Nanobody substitutions at the interface with a purine NTP pyrophosphatase

The target was the non-canonical purine NTP pyrophosphatase of a Caldilineaceae bacterium. The binding site consisted mainly of helices and loops bearing polar, charged and hydrophobic side chains.

Target sequence: MSLILATSSAHKAEEIAHVLERPLTRHALDLPEVQAIDVQQVIEAKVKAAYATVQQPVLVEDTGLLIHSWQGLPGALIRWFLETVGNDGICTMLAQFADRSATAITCIGYFDGTHYQTFLGETTGQIAAQPRGTSGFGWDPIFVPDGYHKTFAELKETEIVAVSMRRKATLALKQFLDMQEELRHTL

Starting nanobody sequence: QVQLQESGGGLVQPGGSLRLSCAASGSILSIYAMGWYRQAPGKQREQVATIFKDGSTNYADSVKGRFTISRDNAKNTVYLQMNSLKPEDTAVYYCNADRGSLVSGDYDSWGQGTQVTVSS

Folding the sequences together gives this model.
Amino acid sequence: MSLILATSSAHKAEEIAHVLERPLTRHALDLPEVQAIDVQQVIEAKVKAAYATVQQPVLVEDTGLLIHSWQGLPGALIRWFLETVGNDGICTMLAQFADRSATAITCIGYFDGTHYQTFLGETTGQIAAQPRGTSGFGWDPIFVPDGYHKTFAELKETEIVAVSMRRKATLALKQFLDMQEELRHTL
Amino acid sequence: QVQLQESGGGLVQPGGSLRLSCAASGSILSIYAMGWYRQAPGKQREQVATIFKDGSTNYADSVKGRFTISRDNAKNTVYLQMNSLKPEDTAVYYCNADRGSLVSGDYDSWGQGTQVTVSS
């Protein structure tokens, strides 16, 4: 019995399944979107709505950008910022602050009808003075992960593995699922 | 930011064929995957066919051998050739473009859908 991932993204589903070493079933559900800075609040609402629809163990995933001088804004509201002021706007608004540090965070939510669990992947870094790079999408051109002088949009594919929040969150999920399988075999 | 427009739906008899088109407002060369989903009344949306950037394809079991997905990068258009149509194929068909960002989250786009009706 394969886990359901509530996403329309073939890319996300294949990446998560590969890292998990487990099959996933992809469902493109039309779910309500809770609006919050805290990605974990968004994920809790999303995974419970997904479960109410599919009535099977289900995963959801979401990503946020926490700018420390802005007390964690935009967080999970990042899409609003991209759609309004854009990457240039974010860089310009942050120019008034000496501290340009930020955390990129991905949260995977799991719910099986009884047990709710989240799995976090974080990458710290800085917001670039201006957008750089042509690969990637979204805010990739403005986030410079620690240890690099390149934005996410400038990194090679081999470098992305080391900084991927989704990969980190998925590895945490894998440990959880592997532990549950071990308990079933011991009982 | 990519806008998608489906066309080619309609009413067809069982055993008939239709060809759906999904025109994108910009280049599809950098898009990780494009595909077709369908939703019948009262049912969940389900994957039908996906074509990846590298040209590989994936199909739902219910349509294998009958449907073919293809793309024309010069026209920024993805096609779904649907042959041997059955009443069970009746649904609204949606085009989806998955941009495939590994680090900044999901940015996919949906069309508004095109109705396919296979009369029994």

All structures and changes in binding described here were predicted by computation, and none was observed experimentally. Residues were numbered sequentially along each chain, without an antibody numbering scheme, and every substitution was made in the nanobody.

The first mutant, Tyr32→Glu in CDR1 with Val103→Phe in CDR3, was predicted to improve binding over the starting design. Valine had touched target Phe152 and Met165, whereas phenylalanine also reached Asp140, Ile160, Val163 and Ser164. Glu32 stayed against target His11 but lacked the tyrosine's contact with Ala10 and hydrogen bond to Glu14. Fuller occupation of a largely hydrophobic pocket probably outweighed those losses, and this mutant became the current lead.

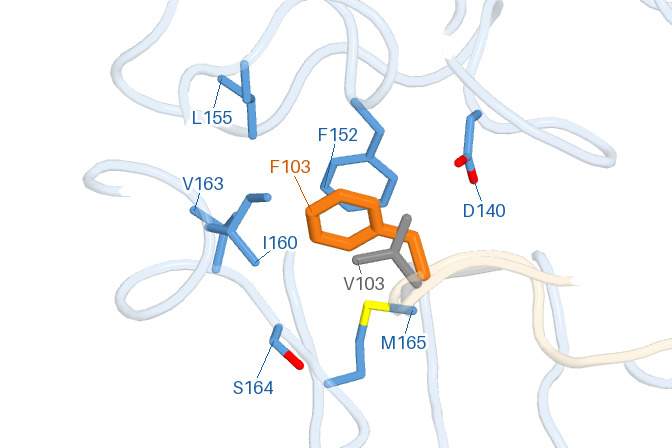
Val103→Phe near target Phe152, Ile160 and Met165, with the old side chain gray, the new one orange and target residues blue. Only one of the repeated predictions is pictured each time, with dashes for its possible hydrogen bonds; only those that persist from model to model count as bonds in the text.

Combining Gly100→Asp, Ser104→Glu, Gly105→Arg and Tyr107→Ile in CDR3 sharply decreased predicted affinity. No reliable pose emerged. In the current lead, Ser104 hydrogen-bonded to the target backbone at Phe137, Trp139 and Asp140, a close fit that larger, charged residues may have disrupted.

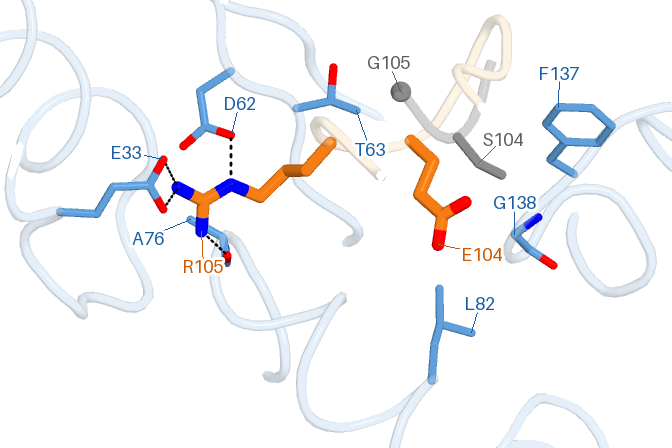
Ser104→Glu and Gly105→Arg with target Asp62, Thr63, Leu82 and Phe137.

The CDR3 mutant carrying Leu102→Glu and Asp106→Ser was expected to be a stronger binder. Glu102 kept the leucine's contact with target Ile160 and added Ser164, while the backbone of binder Ser101 gained a hydrogen bond to target Arg166. Ser106 still hydrogen-bonded to target Ser9. Charge pairing did not explain the gain, since a salt bridge to target Arg166 was lost and Glu102 lay near the like-charged target Glu15. Both substitutions were carried forward.

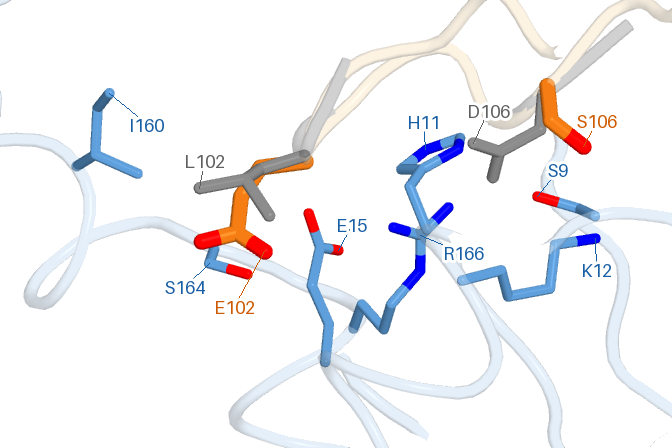
Leu102→Glu and Asp106→Ser with target Ser9, Glu15, Ile160, Ser164 and Arg166.

Ser30→Asn in CDR1 with Gly105→Phe was predicted to impair binding. Both new side chains packed against target Phe137, which their predecessors had only grazed, and Phe105 also reached target Arg79 and Leu82. However, binder Ser104 lost its packing on target Gly138 and Trp139 and a hydrogen bond to Asp140, which may have offset the added contacts.

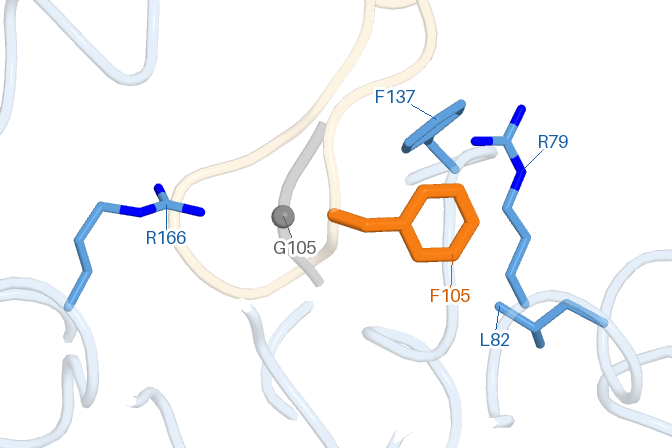
Gly105→Phe with target Arg79, Leu82, Phe137 and Arg166.

With Phe52→Thr in CDR2, Phe103→Ile, Ser104→Pro and Gly105→Ile, predicted affinity decreased greatly, and the nanobody could not be placed with confidence. The substitutions removed one aromatic ring from target Ala10 and Glu14 and another from the Phe152 pocket. Proline also lacked the serine's hydroxyl and backbone NH, so several causes were plausible.

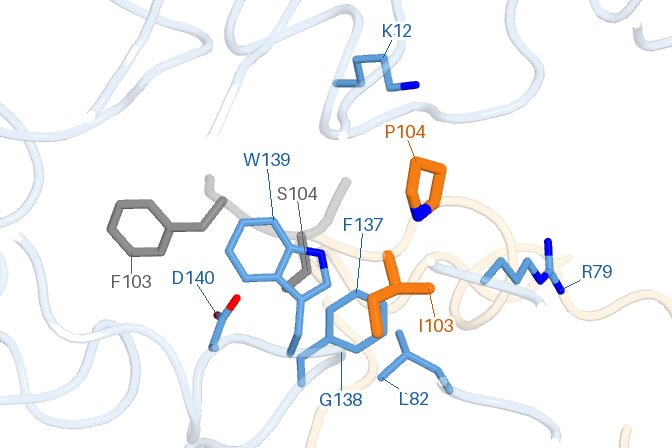
Phe103→Ile and Ser104→Pro, laid onto the earlier design's pose, with target Phe137, Gly138, Trp139 and Asp140.

The mutant pairing Ser30→Arg with Ser104→Phe was expected to be a much weaker binder. Its position on the target was uncertain. A bulky ring could not reproduce the serine's side-chain hydrogen bonds to the target loop at Trp139 and Asp140, although the arginine may also have contributed.

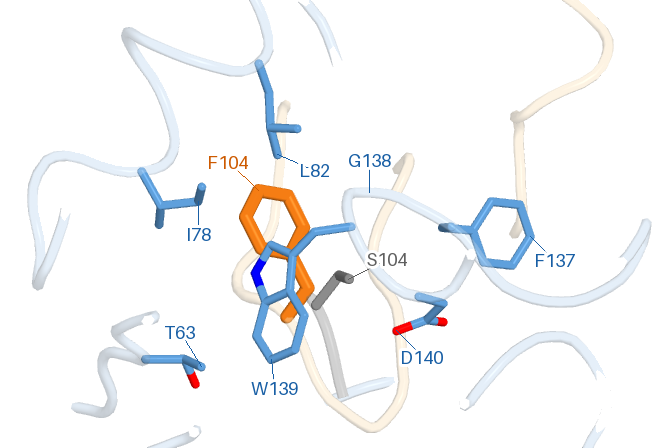
Ser104→Phe with target Leu82, Phe137, Trp139 and Asp140.

Together, Glu32→Met, Asp98→Glu, Gly105→Phe and Tyr107→Glu increased predicted affinity. In CDR3, the longer Glu98 kept the aspartate's hydrogen bonds to target Ser9 and the backbone of Ala10 and His11, and added packing and another hydrogen bond at His11. Met32 remained against that histidine. Phe105 covered target Arg79, Leu82 and Phe137, the surface previously held by Tyr107, while Glu107 touched only Phe137.

Because Phe105 had earlier appeared in a less favorable mutant that retained Tyr107, this surface may suit one aromatic ring better than two, although no substitution was isolated. Despite framework Tyr37 losing its contacts with target Ser8 and Ala28, this mutant became the current lead.

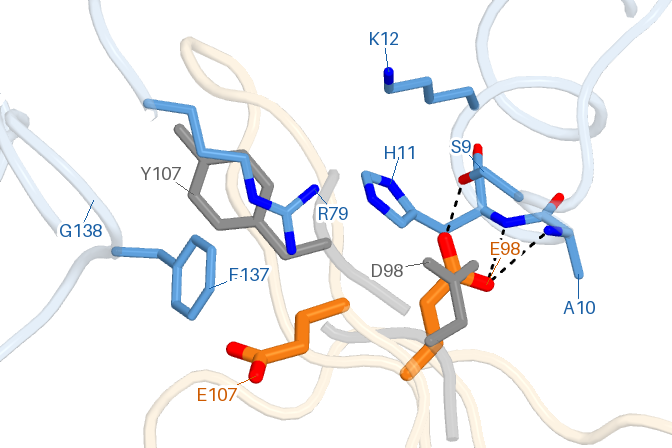
Asp98→Glu and Tyr107→Glu with target Ser9, Ala10, His11, Arg79 and Phe137.

Phe103→Leu with Phe105→Asp was predicted to impair binding. Leucine stayed in the pocket but no longer reached target Asp140 or Met165. Asp105 exchanged the ring's packing for salt bridges to target Lys12 and Arg79, which apparently did not compensate for removing two aromatic side chains.

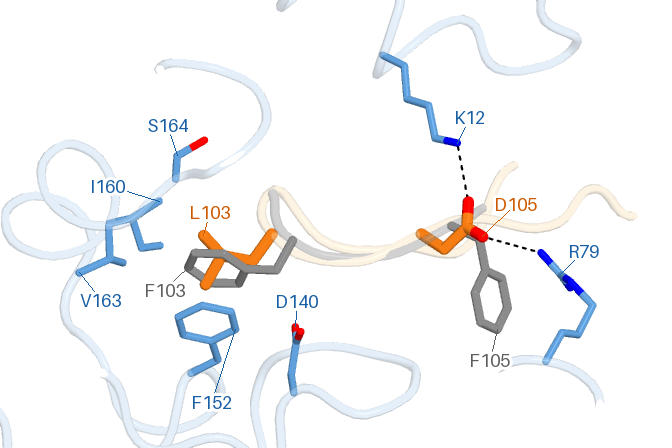
Phe103→Leu and Phe105→Asp with target Lys12, Arg79, Phe152 and Ile160.

Glu98→Asp and Phe103→Arg produced a large decrease in predicted affinity. Asp98 made the same contacts as the glutamate, whereas Arg103 lost target Val163, Ser164 and Met165 while gaining a hydrogen bond to the Phe152 backbone. Placing a charge in the mostly nonpolar pocket was the likelier cause.

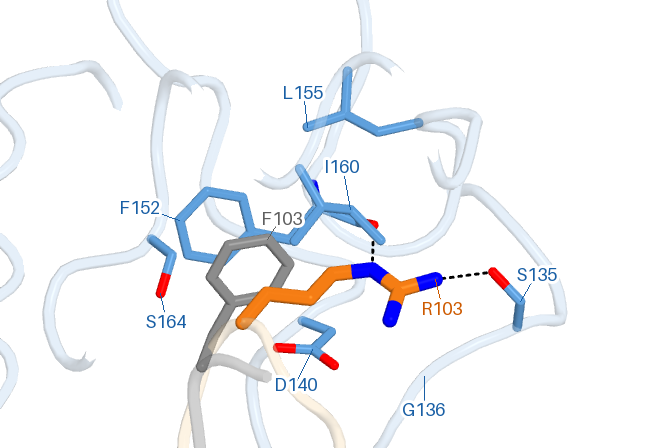
Phe103→Arg with target Asp140, Phe152, Ile160 and Ser164.

Ser101→Asp combined with Phe103→Leu was predicted to impair binding severely. Ser101 had hydrogen-bonded to target Asp140. Its replacement bonded to target Ser135 but set a negative charge beside Asp140, and Leu103 held only target Phe152, Ile160 and Ser164. Repulsion probably compounded the poorer filling of the pocket.

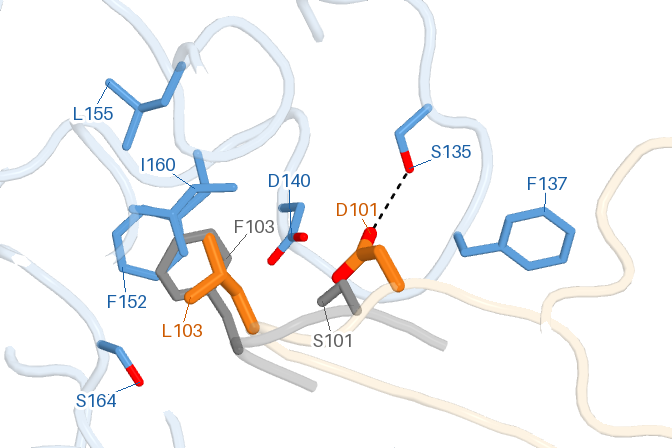
Phe103→Leu and Ser101→Asp with target Ser135, Asp140, Phe152 and Ile160.

The Glu102→Leu and Phe105→Leu mutant was expected to be a weaker binder. Leu102 preserved the contacts with target Ile160 and Arg166 and removed the like charge near Glu15. Leu105 touched target Phe137 and Trp139 but left Arg79 and Leu82, suggesting that a broad, flat ring spanned this surface better.

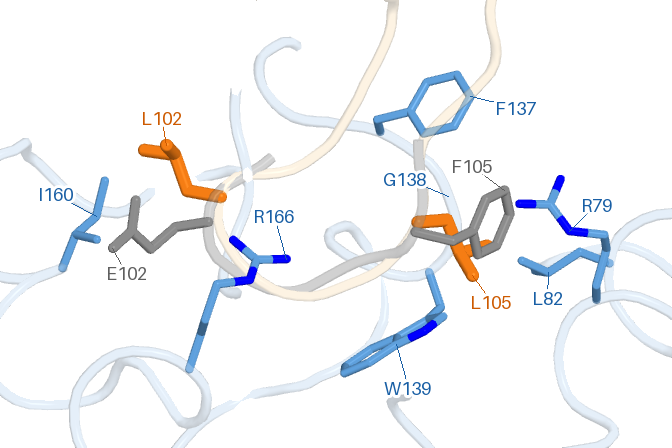
Phe105→Leu and Glu102→Leu with target Arg79, Leu82, Phe137, Trp139 and Ile160.

After Met32→Tyr and Arg99→Trp, predicted affinity decreased. The larger rings packed on target His11 and Phe137, respectively, just as the previous side chains had. Nearby contacts were both gained and lost, including the loss of binder Phe52 packing on target His11, and offered no clear explanation.

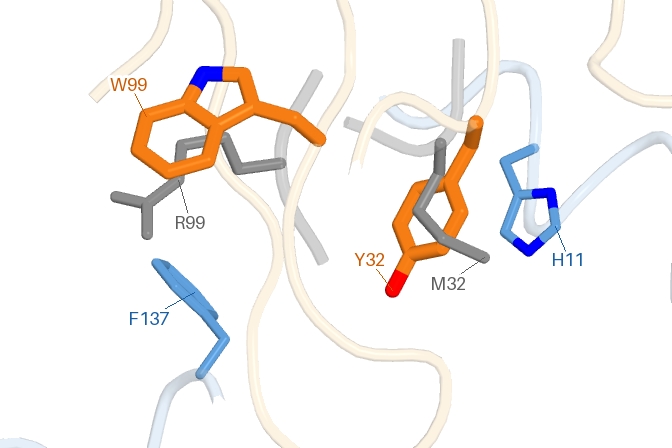
Met32→Tyr and Arg99→Trp with target His11 and Phe137.

A mutant with Ser30→Phe, Gly100→Ala, Phe103→Asn and Asp108→Ser was expected to be a far weaker binder, and it yielded no dependable pose. Of the replaced residues, Phe103 had made the most extensive contacts. A small, polar asparagine probably suited its pocket poorly, though the other substitutions could have shared responsibility.

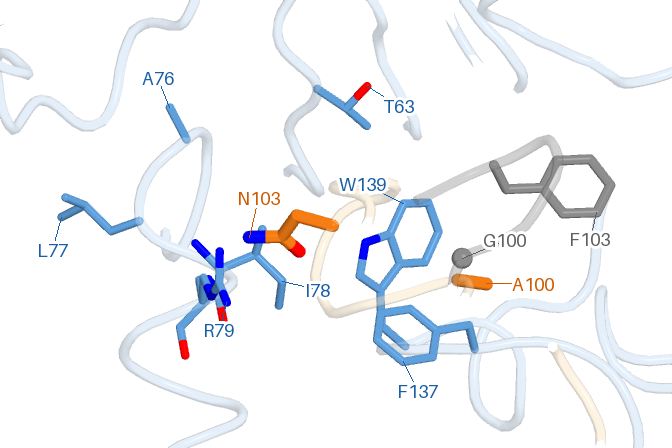
Phe103→Asn and Gly100→Ala, laid onto the earlier design's pose, with target Arg79, Phe137 and Trp139.

The CDR1 substitutions Leu29→Phe and Ala33→Leu were predicted to impair binding. Leu29 had only brushed target Thr134, and phenylalanine found no stable contact. Leu33 packed on target Ala10 and His11 while binder Phe52 lost both, so the leucine may simply have displaced a useful neighbor.

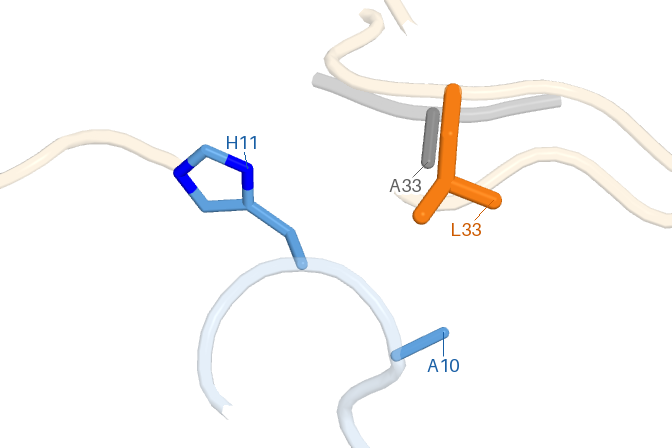
Ala33→Leu with target Ala10 and His11.

Glu98→Asp, Glu102→Phe, Phe103→Thr and Glu107→Tyr together decreased predicted affinity. Asp98 retained its predecessor's contacts, but Phe102 traded target Ile160 and Arg166 for a backbone hydrogen bond to Ser164. Thr103 hydrogen-bonded to target Asp140 and packed only on Phe152 and Ile160, probably underfilling the pocket. Tyr107 took target Arg79 from binder Phe105, consistent with competition between the rings.

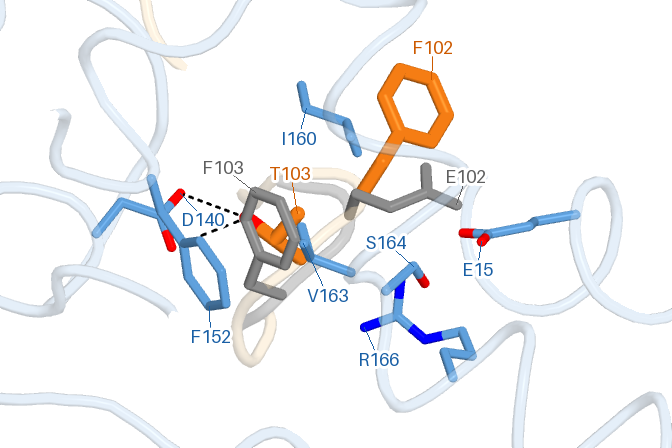
Phe103→Thr and Glu102→Phe with target Asp140, Phe152, Ile160, Ser164 and Arg166.

Met32→Gly, Phe52→Ile, Ser106→Leu and Asp108→Glu were predicted to impair binding markedly. Gly32 scarcely reached target His11, and binder Glu98 also stopped packing on it. Ile52 kept the phenylalanine's partners, Leu106 settled against target Ser9, and Glu108 remained peripheral. Looser packing around the histidine may have mattered, but the contacts did not fully account for so large a change.

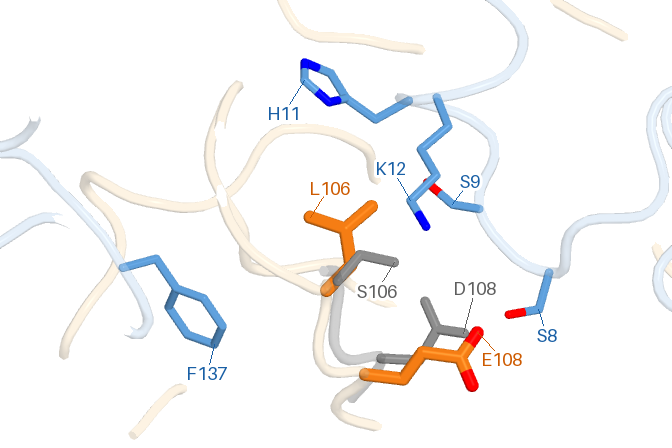
Ser106→Leu and Asp108→Glu with target Ser8, Ser9, His11 and Lys12.

The best design overall was therefore the seventh mutant, which was expected to be a much stronger binder than the starting nanobody. Its net substitutions were Tyr32→Met, Asp98→Glu, Leu102→Glu, Val103→Phe, Gly105→Phe, Asp106→Ser and Tyr107→Glu, and its interface was predicted with confidence.

Final nanobody sequence: QVQLQESGGGLVQPGGSLRLSCAASGSILSIMAMGWYRQAPGKQREQVATIFKDGSTNYADSVKGRFTISRDNAKNTVYLQMNSLKPEDTAVYYCNAERGSEFSFSEDSWGQGTQVTVSS

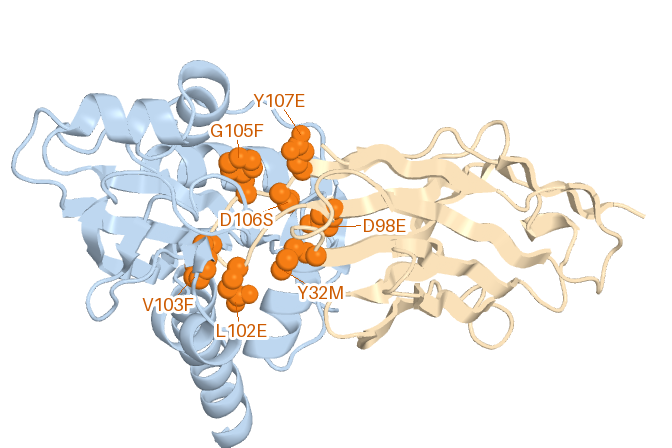
The final complex, with the target pale blue, the nanobody pale orange and side chains that differ from the start as orange spheres.

Overall, the predictions favored an interface carried by CDR3, although each preference was inferred from substitutions made in groups. The clearest was for phenylalanine at binder position 103, filling the pocket lined by target Phe152, Ile160, Val163 and Met165. A second phenylalanine at 105 suited target Arg79, Leu82 and Phe137 when binder position 107 was glutamate. The favored polar residues were an acid at 98, bonded to target Ser9 through His11, and small serines at 101 and 104, near target Asp140 and Arg166. Binder Met32 and Phe52 supplied supporting packing around target His11.

The predictions argued against smaller, polar or charged side chains at binder position 103, leucine or aspartate at 105, an acid at 101, larger residues or proline at 104, and added bulk at 33. They favored well-fitted aromatic rings with the surrounding hydrogen bonds intact, and an extra contact or salt bridge did not reliably increase predicted affinity.